User: The target is a bacterial 3-deoxy-D-manno-octulosonate 8-phosphate phosphatase: MPMTMQLPFPDLSRIRLLLVDVDGVLTDGGLYYFAEQDFALRFHVRDGLGLRRAVEAGIIGGVVSGRSSPQVRRRAEELGLEEIHLAVRDKGAVVREILERREIAGEQACFIGDDVVDLPAMALVGLPVAVADAVTEVRRAARLVTRASGGQGAVREVIDLLLAERRNADHPRESQP

The starting design is a 79-residue minibinder: NIVREKYRLEELKKGGITYDLLIRISLTEDGKLIVFVWYKESGEDRYELFYAEEITTENSEELADDSDEIVESVLEKIR

Predicted complex (target, then binder):
């Protein structure tokens, strides 16, 4: 077995689009009920910093959610996510539209999901990811399973991997003569 | 020759240092599991191969789909 500096995922530096589910991915799936107000959602700050850094590095970020929520729109906007898709009934159709409109190959896209409604979107991307507590079908369909569960920094784990691989591709220090 | 590949992100704390682990579990056409373990210190960019092993077992497809036992075994080996 050769002992090399090869990347475990040699195609990760090509990812240009990162799309994530919200419930059960950016959140733990929990809802905070108030007597006379909408739901509250809890987002993890490490995911937020990660998404901000991905956008700053030139990755197009987005959310694809079956839930219509002003909290999600506000969070996505403050993080600089350009693709904000709420109240989505068919996540595959949305991802396909994004890929076509932006002229991005599926192999250059990542989708992070947790439940069966995410499977059509995951099938269209080169890096389908499941959070640790995703349902069995989603974990089976994923190329990568995170250590953290949804809402516990899982999105940050993926972003850190993507950004490290982009830096490696931009600065191939091991290839010096 | 590889019919299925899955990656797991894990963490190892050892000697006061936190390591990021990337574990690749590959299923071959003849039913073998090949496990590669890459590591790096947290905050660094480049993974290095730590070791690789081949596992032959009757339930290889189930372990390739649900790899928790493999991951636990890896973590126990590297303390």
């Amino acid at each position: 077995m050769p002992m090399t500096m090869q990347l475990p995922f040699p195609d990760l530096s090509r990812i240009r689009l990162l799309l994530v589910d919200v419930d059960g991915v950016l959140t733990d799936g929990g809802l905070y009920y108030f007597a006379e107000q909408d739901f509250a959602l809890r987002f993890h700050v490490r995911d937020g910093l990660g998404l901000r850094r991905a956008v700053e590095a030139g990755i197009i970020g987005g959310v694809v959610s079956g839930r219509s929520s002003p909290q999600v729109r506000r969070r996505a906007e403050e993080l600089g996510l350009e693709e904000i898709h709420l109240a989505v009934r068919d996540k595959g159709a949305v991802v396909r539209e994004i890929l076509e409109r932006r002229e991005i190959a599926g192999e250059q896209a990542c989708f992070i999901g947790d439940d069966v409604v995410d499977l059509p979107a995951m099938a269209l991307v080169g890096l389908p990811v499941a959070v640790a507590d995703a349902v069995t079908e989603v974990r089976r369909a994923a190329r990568l399973v995170t250590r953290a569960s949804g809402g516990q920094g899982a999105v940050r784990e993926v972003i850190d991997l993507l950004l490290a691989e982009r830096r490696n591709a931009d600065h191939p220090r091991e290839s010096q003569p | 020759n590889i019919v299925r590949e899955k990656y797991r992100l894990e963490e190892l704390k050892k000697g006061g240092i936190t390591y990021d682990l990337l574990i690749r579990i590959s299923l071959t056409e003849d039913g073998k599991l090949i496990v590669f373990v890459w590591y790096k210190e947290s905050g660094e960019d480049r993974y290095e191969l730590f070791y690789a092993e081949e596992i032959t077992t009757e339930n290889s497809e189930e372990l390739a789909d649900d790899s928790d036992e493999i991951v636990e075994s890896v973590l126990e080996k590297i303390r």

How does it sit on the target?

Model: Its first strand pairs with the target's backbone, binder Y7 and L9 hydrogen bonding to target R143, V145 and R147. Binder E11, D45 and D68 form salt bridges with target R147, R167 and R139, respectively, while binder L22, W38 and Y47 gather around target P8. Structures and outcomes here are computed rather than measured, with each change judged by how its predicted interface scores.

User: What does L9E do?

Model: This mutant ranks far worse. Binder L9 rests against target L144 and T146, whereas with glutamate the binder cannot be placed reliably. The likely cause is a charge forced into a greasy site.

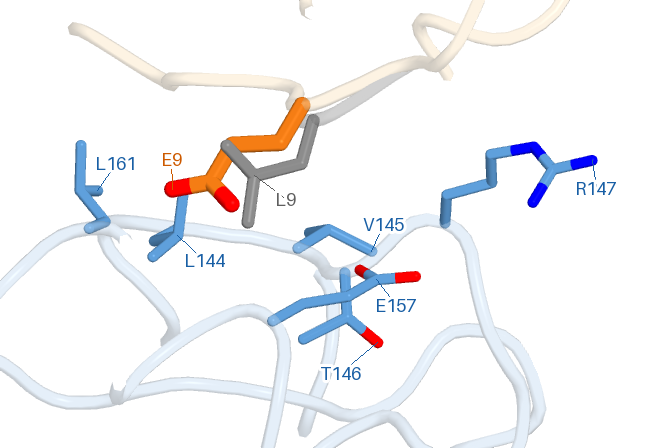
L9E laid onto the earlier pose near target L144, T146 and E157, with the old side chain gray, the new one orange and target residues blue. Throughout, dashed lines are the polar contacts of just the one model drawn; some don't hold up in repeat predictions, and the text doesn't count them.

User: And Y7A?

Model: Predicted binding is essentially unchanged, so Y7 stays. The tyrosine touches target P8, F9 and L144; alanine keeps only F9 and the strand pairing. The binder shifts, and new contacts from its E5 to target P8 and F9 may compensate.

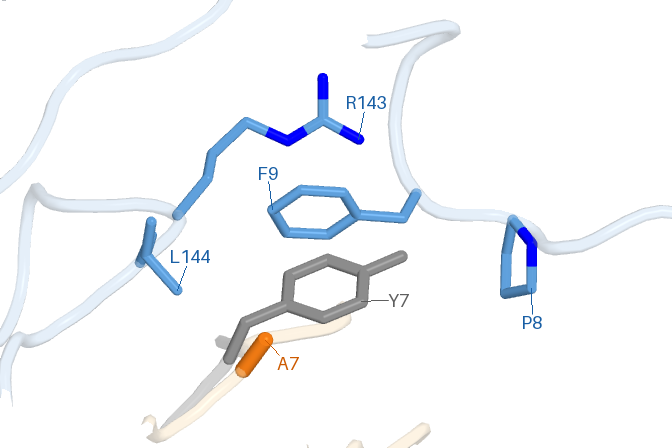
Y7A beside target P8, F9, R143 and L144.

User: What about R24H, on the second strand?

Model: It is superior by the score and becomes the running best. Arginine only grazes target P8, while histidine settles against it, plausibly because a flat ring suits proline. Binder W38 also gains contact with target M5, Q6 and L7.

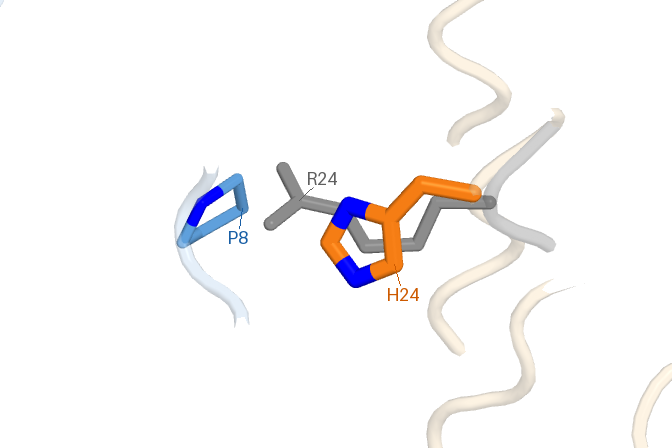
R24H next to target P8.

User: How does E11Q fare on that design?

Model: It ranks about level and is not kept. Glutamine still lies against target R147, and a hydrogen bond replaces the salt bridge, apparently an adequate substitute.

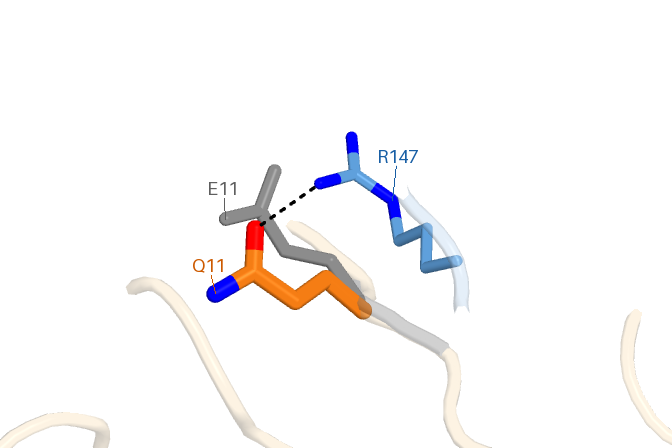
E11Q with target R147.

User: And E11F?

Model: Predicted binding is reduced, so E11 remains. Phenylalanine touches target R147 but offers neither salt bridge nor hydrogen bond. Together with E11Q, this suggests that the arginine needs a polar partner, charged or not.

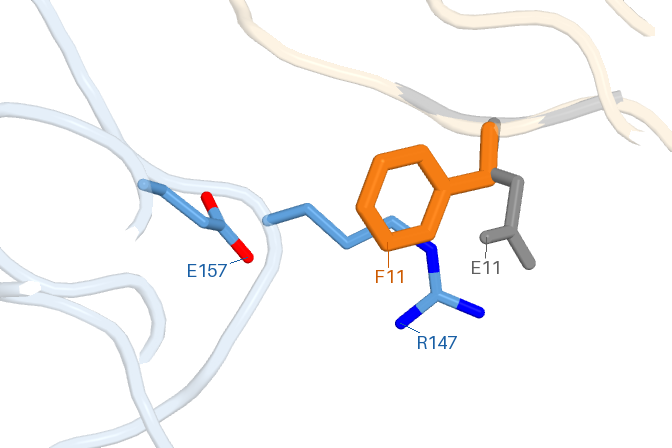
E11F near target R147 and E157.

User: What happens with D65L, in the first helix?

Model: The mutant ranks better, and D65L joins R24H in the running best. Both side chains lean on target R140, but binder E62 now forms a salt bridge with it. Leucine may suit the arginine's hydrocarbon stem, leaving the charged tip to E62.

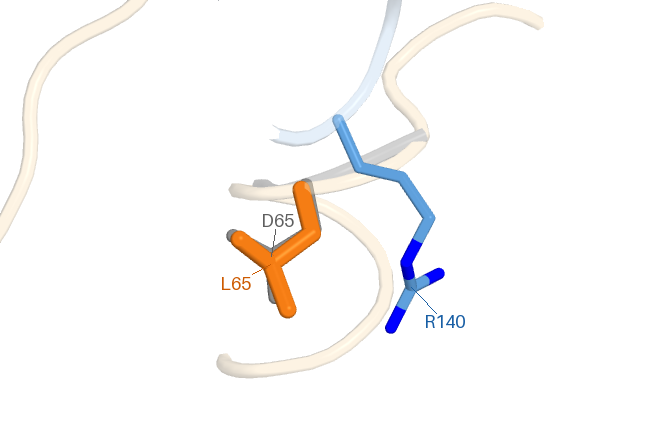
D65L beside target R140.

User: What does E5D do?

Model: The ranking hardly moves, and E5 stays. This first-strand glutamate forms a salt bridge with target R143, which the shorter aspartate scarcely reaches, so the bridge seems dispensable.

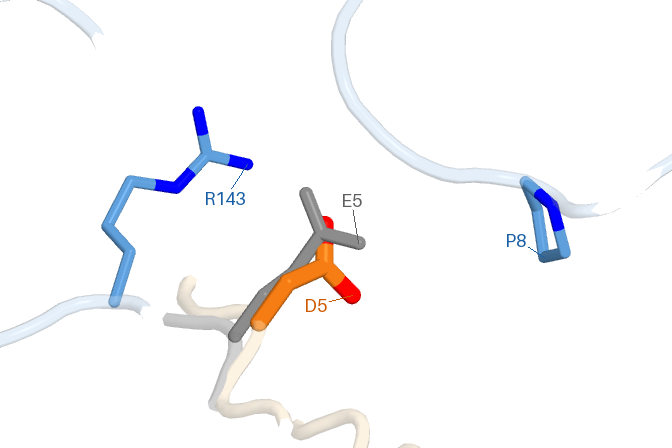
E5D with target P8 and R143.

User: How about Y7M?

Model: Predicted binding is improved, and the change is carried forward. In the running best, tyrosine hydrogen bonds to the backbone of target P8 and F9 and touches F9, P10 and L144. Methionine gives up those bonds, keeps the strand pairing, and nestles among target P10, L12, R143 and L144. Nearby contacts rearrange: binder H24 moves from target P8 to P10, and binder L22 from target L7 to L161. Since alanine made little difference earlier, the ring seems unnecessary, and a flexible hydrophobic chain may fit better.

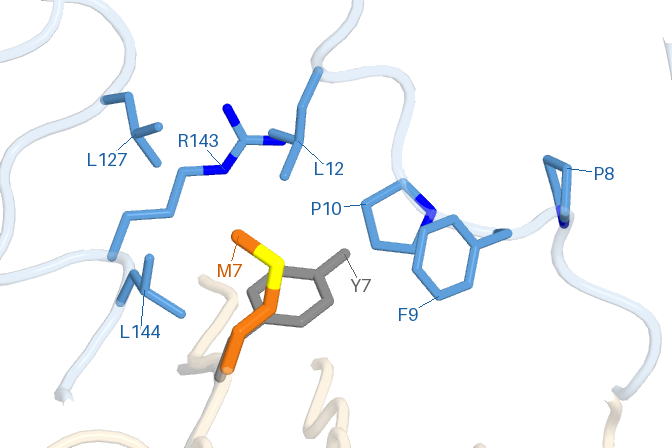
Y7M among target F9, P10, L12, R143 and L144.

User: With M7 in place, what does E11Q do?

Model: It roughly ties with the running best, which keeps E11. Again the salt bridge to target R147 becomes a hydrogen bond, with the packing preserved.

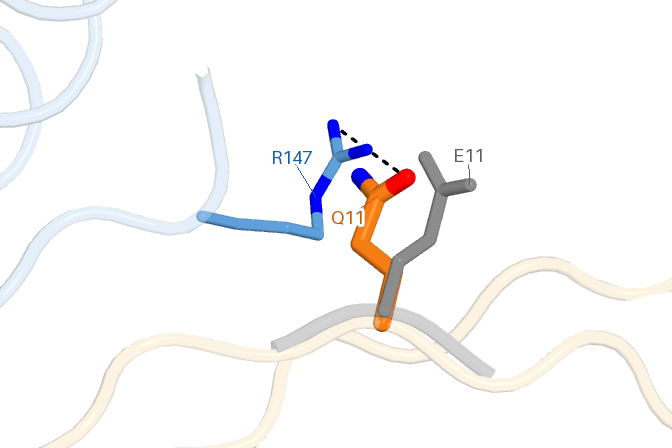
E11Q alongside target R147.

User: And its neighbour, E10W?

Model: That mutant is inferior by the score and is dropped. Tryptophan lies against target R147, which glutamate only brushes. However, binder M7 loses target L12, and binder E62 and L65 lose target R140. Binder R4 and D66 pick up R140 instead, apparently without making up the difference.

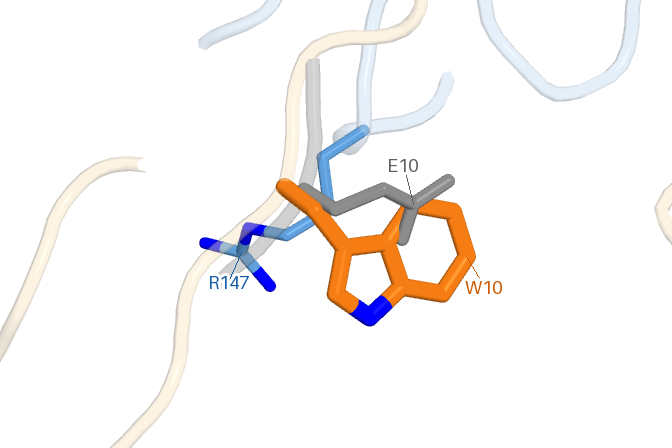
E10W beside target R147.

User: What about E5D on the current design?

Model: Predicted binding is about the same, so E5 is retained. This time aspartate keeps both the packing and the salt bridge with target R143. Either acid seems to serve.

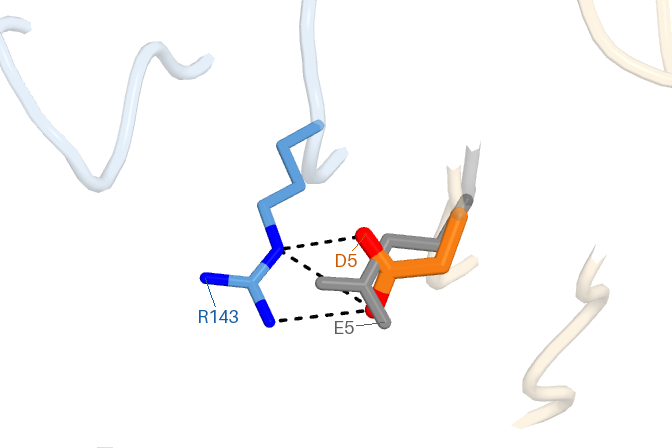
E5D next to target R143.

User: How does S67Q, in the second helix, fare?

Model: It ranks worse and is set aside. Serine has no steady contact with the target, and glutamine merely skims target R139 and V145. Binder K6 loses its hydrogen bond to the backbone of target R139, and binder E5 its packing on target R143, so the larger side chain may disturb the first strand's seating.

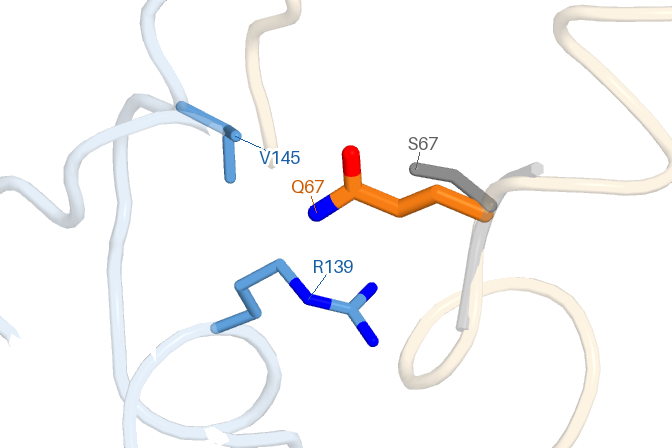
S67Q near target R139 and V145.

User: What happens with R8V?

Model: By the score it is neither superior nor inferior, and R8 stays. The arginine rests on target V145 but lies near the positive charge of target R139. Valine removes that repulsion and most of the packing, effects that may cancel.

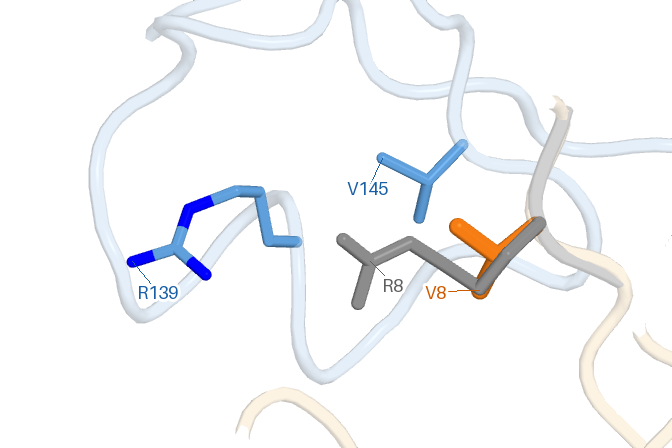
R8V with target R139 and V145.

User: And L9F?

Model: Predicted binding is reduced, leaving L9 in place. Phenylalanine keeps leucine's contacts with target L144 and T146 and adds E157 and L161. Yet binder M7 loses target L12, and binder L22 loses target L161. The ring may gain its contacts by crowding out its neighbours.

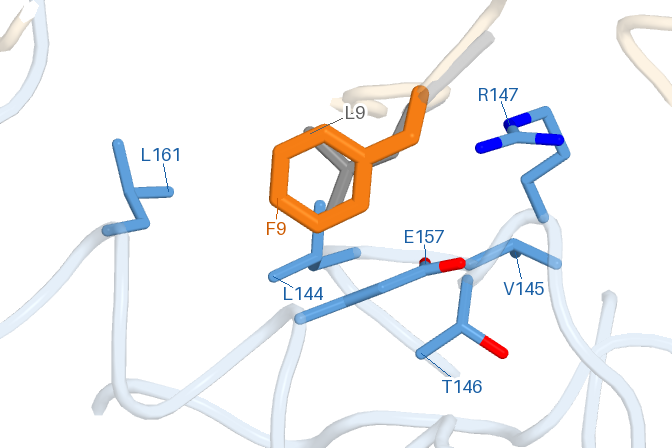
L9F among target L144, T146, E157 and L161.

User: What does D66N do?

Model: It ranks much the same and is not adopted. Charged or neutral, this loop residue makes only glancing contact with target R140.

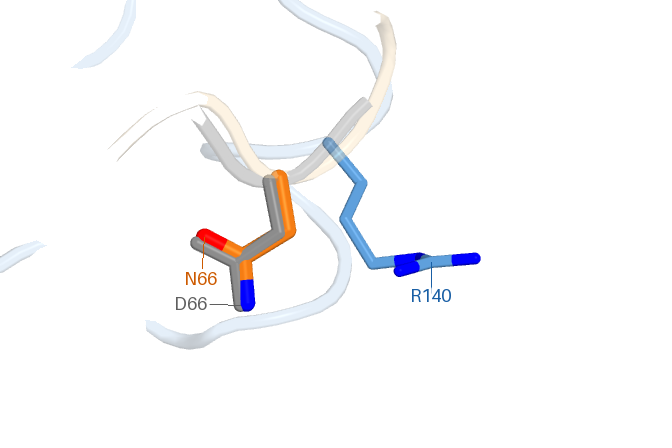
D66N near target R140.

User: Which design is best overall, and what does this target want?

Model: The best is R24H/D65L/Y7M, which ranks far better than the start and has a confidently predicted interface: NIVREKMRLEELKKGGITYDLLIHISLTEDGKLIVFVWYKESGEDRYELFYAEEITTENSEELALDSDEIVESVLEKIR

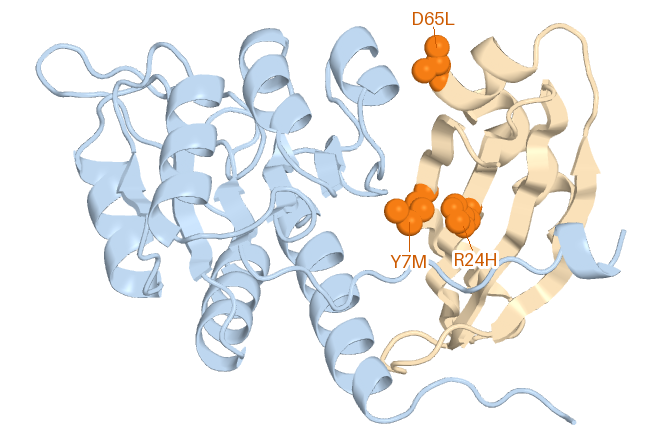
The whole final complex, target pale blue and binder pale orange, with the side chains of R24H/D65L/Y7M as orange spheres.

The predictions favor a binder strand paired with target R143 and V145, with binder K6 hydrogen bonding to the backbone of target R139, R140 and A142. Beside target L144, they favor medium-sized hydrophobic side chains: methionine at binder position 7 and leucine at 9. Binder H24, F36, W38 and Y47 supply rings for the target's L7 to P10 stretch.

Around the target's arginines, they favor glutamate or glutamine at binder position 11, and leucine at 65 with E62 nearby. Binder D45 and D68 also form salt bridges, though no mutant tests them. Binder positions 5, 8 and 66 tolerate the changes tried. The predictions disfavor an acid or a bulky ring at 9, large aromatics at 10 and 11, and glutamine in place of the small serine at 67.